# Editing a nanobody against Sigma-70 region 2

We began with a nanobody that had no settled place on its target, Sigma-70 region 2 from Christensenella: the model could not position it with confidence. Every structure and binding outcome here came from computation, and none from measurement.

The target sequence: MDRGVYVNETKQQDKSKFFTQLCEPVIGSLYAYIRKNSNPSFLCNDIYQTTLMLAYENINSLRDEKKFKSWIFTIGRREIVRFNKRYKKEFFIDDVFPERSENLIPRDADIRSLEEQILLEEEKEKVARWLSRLSAADKQFLKYYYYDERTYAEISDIMHIKQGTLRVMHHRILKRLEKIAKGDEYGK

The starting nanobody: QVQLVESGGGLVQAGGSLRLSCAASGSVSSIFRAGWYRQAPGKQREVVATSDYFGSTNYADSVKGRFTISRDNDKNTVDLQMNNLKPEDTADYYCRARIVTSSGSLYDYWGQGTQVTVSS

Here is the predicted structure of the unmutated complex.
Amino acid sequence: MDRGVYVNETKQQDKSKFFTQLCEPVIGSLYAYIRKNSNPSFLCNDIYQTTLMLAYENINSLRDEKKFKSWIFTIGRREIVRFNKRYKKEFFIDDVFPERSENLIPRDADIRSLEEQILLEEEKEKVARWLSRLSAADKQFLKYYYYDERTYAEISDIMHIKQGTLRVMHHRILKRLEKIAKGDEYGK
Amino acid sequence: QVQLVESGGGLVQAGGSLRLSCAASGSVSSIFRAGWYRQAPGKQREVVATSDYFGSTNYADSVKGRFTISRDNDKNTVDLQMNNLKPEDTADYYCRARIVTSSGSLYDYWGQGTQVTVSS
Repeated sequence: MDRGVYVNETKQQDKSKFFTQLCEPVIGSLYAYIRKNSNPSFLCNDIYQTTLMLAYENINSLRDEKKFKSWIFTIGRREIVRFNKRYKKEFFIDDVFPERSENLIPRDADIRSLEEQILLEEEKEKVARWLSRLSAADKQFLKYYYYDERTYAEISDIMHIKQGTLRVMHHRILKRLEKIAKGDEYGK
Repeated sequence: QVQLVESGGGLVQAGGSLRLSCAASGSVSSIFRAGWYRQAPGKQREVVATSDYFGSTNYADSVKGRFTISRDNDKNTVDLQMNNLKPEDTADYYCRARIVTSSGSLYDYWGQGTQVTVSS
């Protein structure tokens, strides 16, 4: 097997070097983005470190180096939401309503795992089968949101769909993909 | 403002050991990359060892197997354990670090250096 060509220590060194090279141009802006969106602000370092660890653990799934920035920011955005939401369970009410226009629809762990699979290159053919069951508009939204890193406001301008409608559409798409992925699990 | 301060240099007999330490202080959020460099009298500065955030290391061939770079992200330190020292290792040793600052900027910093002398 070709796996016998690499020893585990060598593979870890190559992985770390590859990740470092891709991460270096974006690491400062990633930290700044996480700091700006951590609420409360003391979560920033935990979110930052967790984002880097998750990205590192999954970097071998990235086939196109050009997508690294969008890919790691998607992980960062997901972890921001996860950490802020967990903290808010203890202090909620006033922080829930005024500022989270892009995250009004809750995301559970199954949805977050699905979003990770959408972005991983090694899942590309599986995701393509899932996407083939969606409308062209739904596929275009997923491309703008996950691959092009567009905000709802930007997508609203591009697709001529109000942001509120996009949020509902986004939730519906993810729930449909979840059902498709579950149905596909053993019928590959 | 960020500063790198080296310590641990000195005089040691051939075959002995020293541990160099580099501490980053000031507005530091993380040390992204770090390394130890050295410059012997009359020679160009050379890389000795480097470490990235996730533990990839590189060593100059002349020190491989004898020197170990390590880091402590909680203390913002980067250490160089030097074993089986040889007279050829005599040099000024410099820490270099690429640091994410508290504002999210990424900059290179150099320490002032620490002298290592290995006597035969």

Residues were numbered sequentially along each chain, without an antibody numbering scheme. Each variant was made from the best design so far, the current lead, and compared with it.

## 1. Position 29

The first edit was S to A at position 29, in the binder's CDR1 loop. Without a reliable starting pose, the serine had no contacts to describe.

For this variant, the predicted strength of binding grew greatly, and it became the current lead. The nanobody now had a defined pose, with A29 against the target's Y31. Removing the hydroxyl probably left a small, nonpolar group better suited to that aromatic ring.

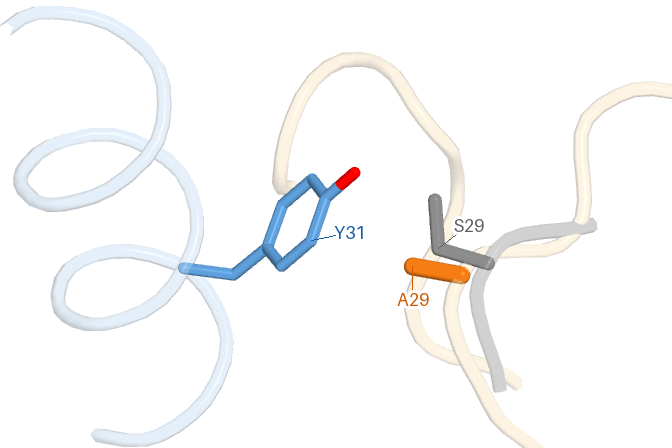
S to A at position 29 beside target Y31, with the old side chain gray, the new one orange and target residues blue. These views use one predicted model apiece and draw its polar contacts as dashes; the description keeps to bonds found in a majority of the models.

## 2. Positions 30 and 55

Next came S to R at position 30 in CDR1 and G to I at position 55 in CDR2. S30 had rested against the target's Y48 and hydrogen-bonded to it, while G55 had grazed target Q13 and S16.

The complex was predicted to hold far less tightly than the current lead's, and both edits were dropped. No dependable pose remained. Either larger side chain might have crowded the interface, and arginine might have cost the hydrogen bond.

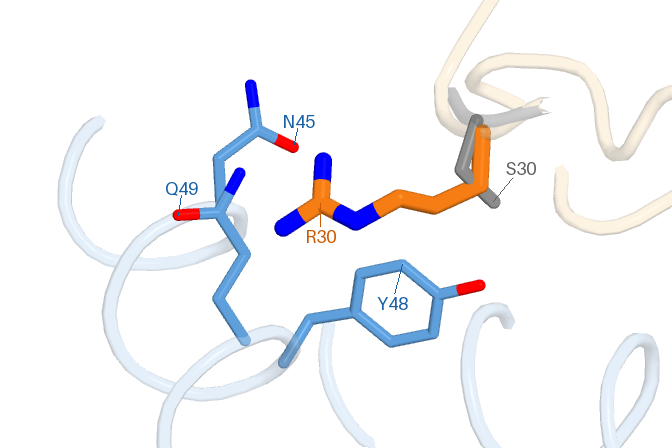
S to R at position 30, overlaid on the earlier pose near target N45, Y48 and Q49.

## 3. Position 32

This variant changed F to L at position 32 in CDR1. The phenylalanine had lain across the target's helical residues T20, C23, E24 and I27.

The edit yielded a far looser binder in the prediction, so F32 stayed. The model could no longer place the nanobody reliably. Leucine, although hydrophobic, probably could not cover the surface that the broad ring had.

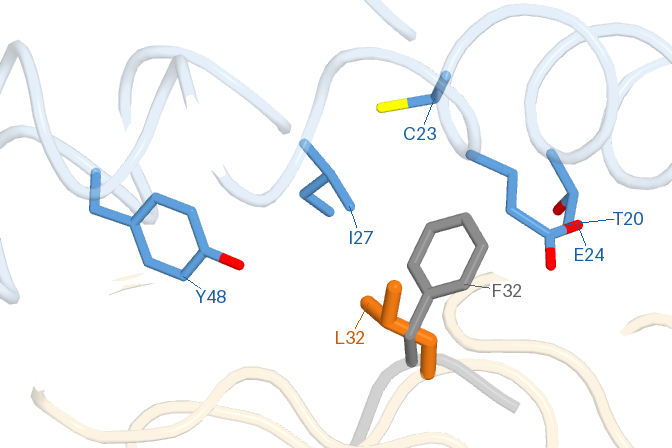
F to L at position 32, overlaid on the earlier pose near target T20, C23, E24 and I27.

## 4. Positions 58, 103 and 104

Three edits came together: N to Y at position 58 in CDR2, and S to D at position 103 and G to P at position 104 in CDR3. The old residues had only brushed the target, N58 at K17, S103 at A32 and R35, and G104 at G28, S29, Y31 and A32.

The prediction classed this variant as affinity-reducing, and it was set aside. P104 pressed against target A32, but Y58 and D103 found no consistent partner, and the binder's R33 lost its packing with target T20. Proline might have constrained the loop, though no edit's effect was isolated.

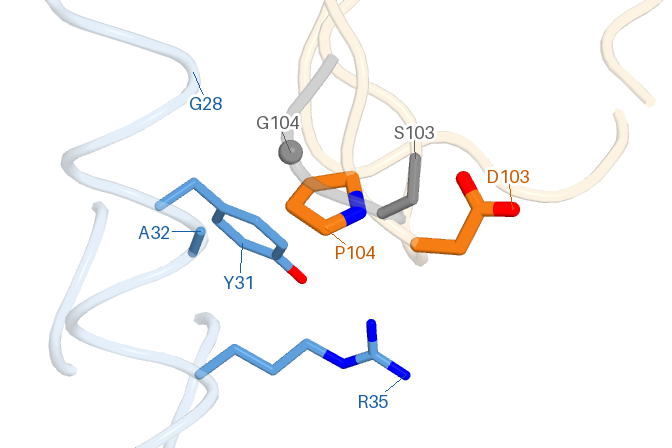
G to P at position 104 and S to D at position 103, with target G28, Y31, A32 and R35.

## 5. Positions 52, 56 and 100

Here CDR2 received D to Y at position 52 and S to G at position 56, and CDR3 received V to I at position 100. D52 had hydrogen-bonded to target S16 and T20. S56 had sat against target S16 and K17, with a backbone hydrogen bond to S16, and V100 against target I27 and Y31.

Together, these edits were a large setback for predicted binding, and none was kept. The pose became uncertain. Losing the aspartate's hydrogen bonds was one plausible cause, alongside a floppier glycine or a bulkier isoleucine.

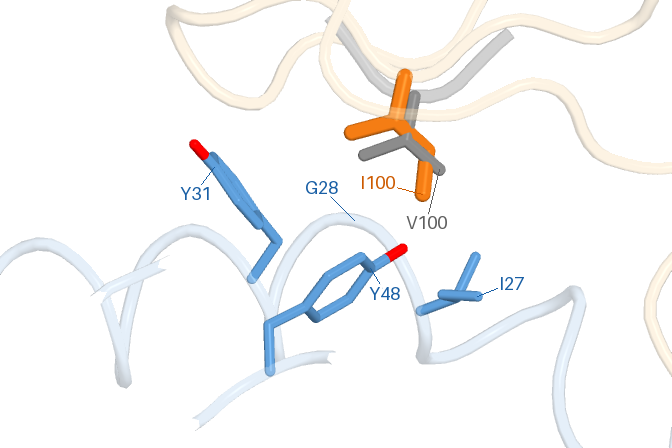
V to I at position 100, overlaid on the earlier pose near target I27, G28, Y31 and Y48.

## 6. Positions 29 and 52

This variant paired A to W at position 29 with D to N at position 52. A29 had touched target Y31, and D52 had hydrogen-bonded to target S16 and T20.

Per the model, the pair probably lowered affinity sharply, so the current lead stood. No trustworthy pose emerged. Tryptophan might have been too large for the alanine's space, or the neutral asparagine a poorer acceptor for the target's hydroxyls.

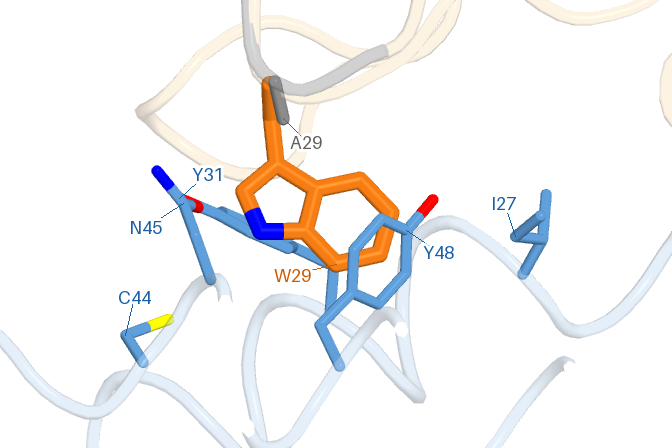
A to W at position 29, overlaid on the earlier pose near target I27, Y31 and Y48.

## 7. Position 106

The edit here was L to F at position 106 in CDR3, where leucine had leaned on target E24 and I27.

The predicted strength of binding shrank greatly, and L106 was retained. With no reliable pose, there were no new contacts to inspect. The rigid ring possibly fitted poorly where the smaller, branched leucine had sat.

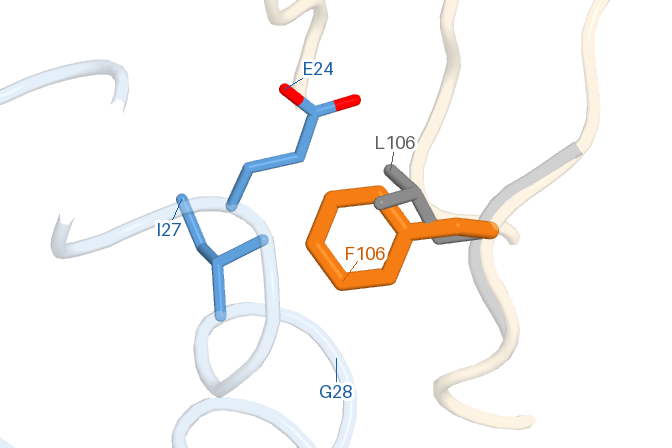
L to F at position 106, overlaid on the earlier pose near target E24, I27 and G28.

## 8. Position 104

Then came G to L at position 104. The glycine had lightly skimmed target G28, S29, Y31 and A32.

The modelled complex bound far less tightly than the current lead's, so glycine stayed. The nanobody lost its defined placement. The loop probably ran too close to the target to admit leucine, or needed glycine's backbone freedom; either reading also fitted the earlier proline variant.

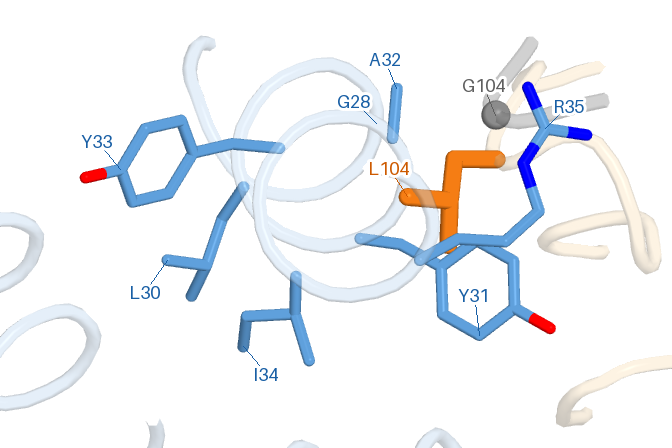
G to L at position 104, overlaid on the earlier pose near target G28, Y31, A32 and R35.

## 9. Isoleucine at position 54

This variant changed F to I at position 54 in CDR2. The ring had nestled among the target's F19, L52, M53 and Y56, a hydrophobic patch.

The edit yielded a binder expected to be much looser, and it was discarded. No convincing pose was found. Isoleucine, which branches near the backbone, probably lacked the reach and flat face to fill that patch.

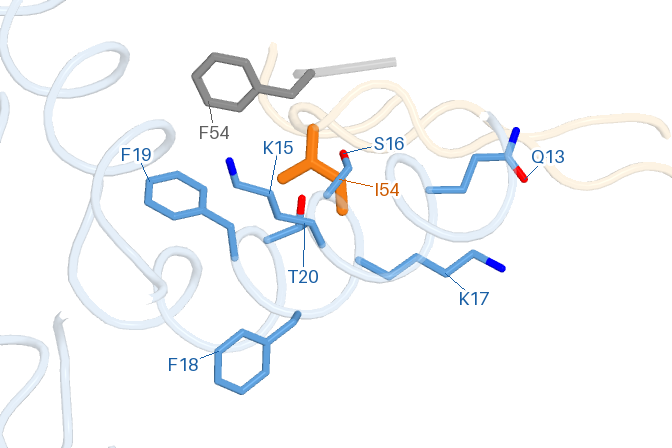
F to I at position 54, overlaid on the earlier pose near target S16, F19 and T20.

## 10. Valine at position 54

The next edit, F to V at position 54, replaced the same ring against target F19, L52, M53 and Y56.

The computed verdict was strongly affinity-reducing, and F54 remained. Again the placement was unreliable. Taken with isoleucine, the smaller valine suggested that hydrophobicity alone was not enough here.

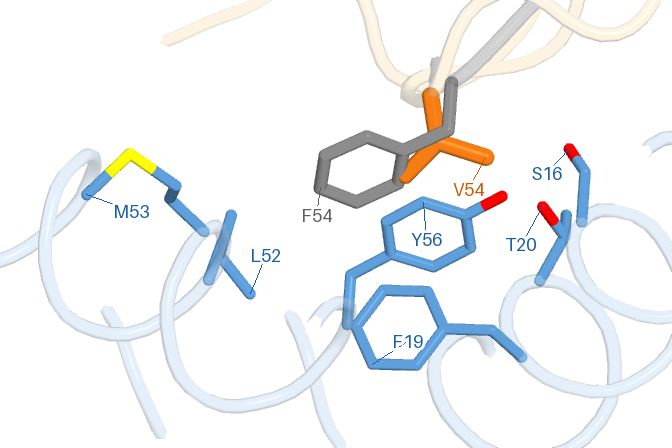
F to V at position 54, with target F19, L52, M53 and Y56.

## 11. Positions 56 and 102

Two serines changed: S to A at position 56 and, in CDR3, S to W at position 102. S56 had lain against target S16 and K17 with a backbone hydrogen bond to S16, and S102 had made a backbone hydrogen bond to target R35.

Introduced into this binder, the pair was an improvement for predicted binding, and the variant became the current lead. Both backbone bonds survived. A56 now also reached target Q13, and W102 lay against target Y31 and R35, although the binder's R33 stopped packing against target T20. The added surface probably helped, since tryptophan suits aromatic and arginine neighbours, but neither edit was tested alone.

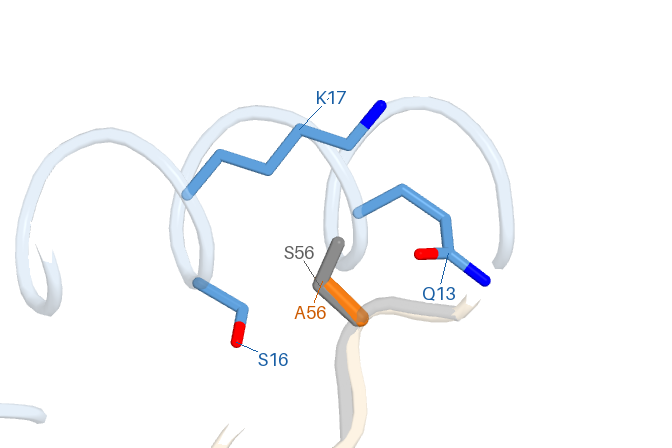
S to A at position 56, with the old binder overlaid on the new pose near target Q13, S16 and K17.

## 12. Positions 30, 33 and 54

This variant combined S to D at position 30 and R to I at position 33, both in CDR1, with F to W at position 54. S30 had hydrogen-bonded to target Y48, R33 had formed a salt bridge with target E24, and F54 had occupied the hydrophobic patch.

Per the model, the combination probably lowered affinity a great deal, and it was not kept. D30 preserved the hydrogen bond, I33 traded the salt bridge for packing against target T20, and W54 held the patch while adding target S16. The pose shifted, however, and packing was lost between A56 and target S16 and between W102 and target Y31. The larger ring might have displaced the binder, but the contacts did not single out a cause.

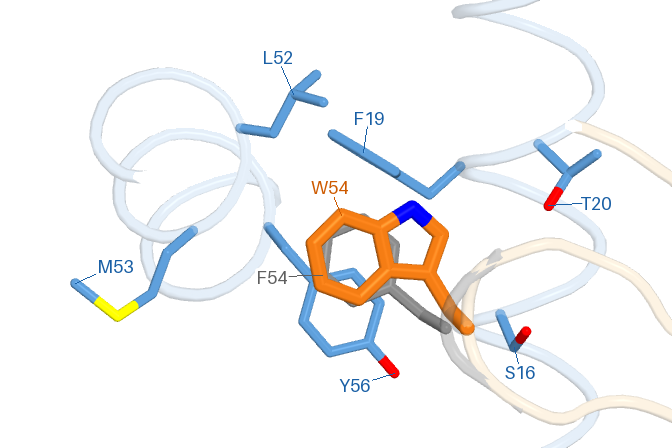
F to W at position 54, with target S16, F19, L52, M53 and Y56.

## 13. Positions 53, 54 and 106

The next edits were Y to K at position 53 in CDR2, F to R at position 54 and L to E at position 106. Y53 had touched target L52, F54 the hydrophobic patch, and L106 target I27.

The expected strength of binding shrank steeply, leaving the current lead in place. The model found no secure pose. Putting charges against largely nonpolar surfaces probably cost both packing and favorable contact with water.

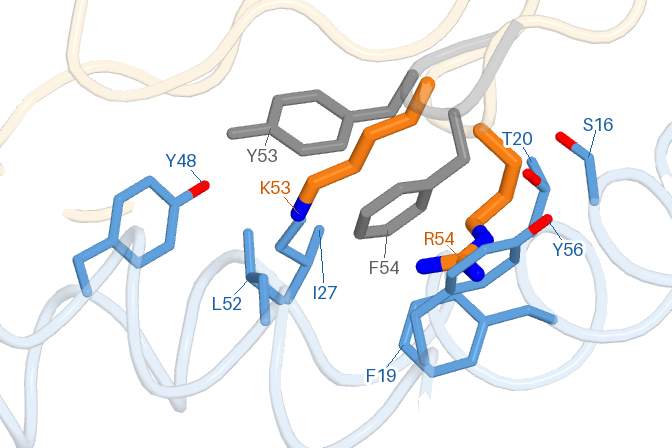
F to R at position 54 and Y to K at position 53, overlaid on the earlier pose near target F19, L52 and Y56.

## 14. Position 103

Here the single edit was S to Y at position 103, where serine had made glancing contact with target A32.

The complex was predicted to bind less tightly than the current lead's, so the edit was dropped. Y103 reached target H160, packing against it and forming a hydrogen bond, while A56 lost its packing with target S16. These contacts did not clearly explain the decline.

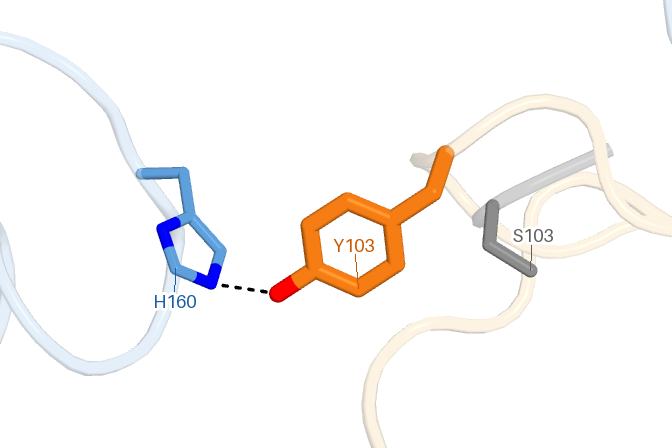
S to Y at position 103, with target H160.

## 15. Positions 33, 103 and 107

This variant carried R to L at position 33, S to D at position 103 and, also in CDR3, Y to N at position 107. R33 had packed and formed a salt bridge with target E24, S103 had grazed target A32, and Y107 had no lasting target contact.

Applied together, the edits yielded a tighter predicted binder, which became the current lead. The pose shifted, and A56 lost its packing with target S16. L33 only brushed target T20 and E24, D103 still grazed target A32, and N107 had no regular partner, so the contacts offered no clear reason for the gain. The binder's R98 formed a salt bridge with target E24, which perhaps made R33 dispensable.

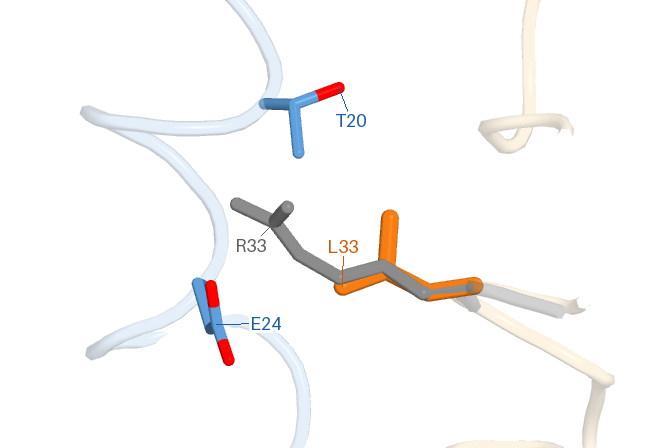
R to L at position 33, with target T20 and E24.

## What the predictions favored

That last variant was the best overall, with a confidently modelled interface and far better predicted binding than the start. It carried forward A29, L33, A56, W102, D103 and N107.

Its sequence: QVQLVESGGGLVQAGGSLRLSCAASGSVASIFLAGWYRQAPGKQREVVATSDYFGATNYADSVKGRFTISRDNDKNTVDLQMNNLKPEDTADYYCRARIVTWDGSLNDYWGQGTQVTVSS

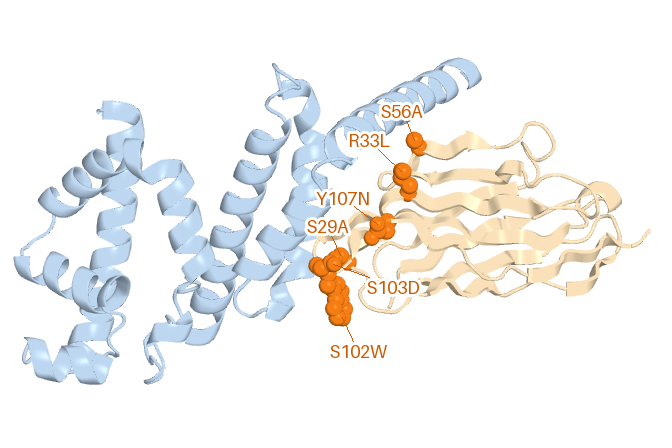
The whole final complex, with the target pale blue, the binder pale orange and side chains that differ from the start as orange spheres.

The predictions favored a binder that laid aromatic rings on the target's helices: F32 across target T20, C23, E24 and I27, and F54 among target F19, L52, M53 and Y56. Single edits also supported a small alanine at 29 against target Y31, glycine at 104 and leucine at 106.

Other preferences were less certain, resting on contacts or combined edits. The binder's Y53, A56, V100 and W102 extended the packing, with W102 against target Y31 and R35. Hydrogen bonds ran from S30 to target Y48, D52 to target S16 and T20, and T57 to target Q13, while R98 supplied a positive charge for target E24.

The predictions disfavored smaller aliphatic replacements for the rings at 32 and 54, added bulk at 103, 104 or 106, and charges introduced together at 53, 54 and 106. Overall, they favored closely fitted nonpolar side chains, with short polar ones facing the target's hydroxyls.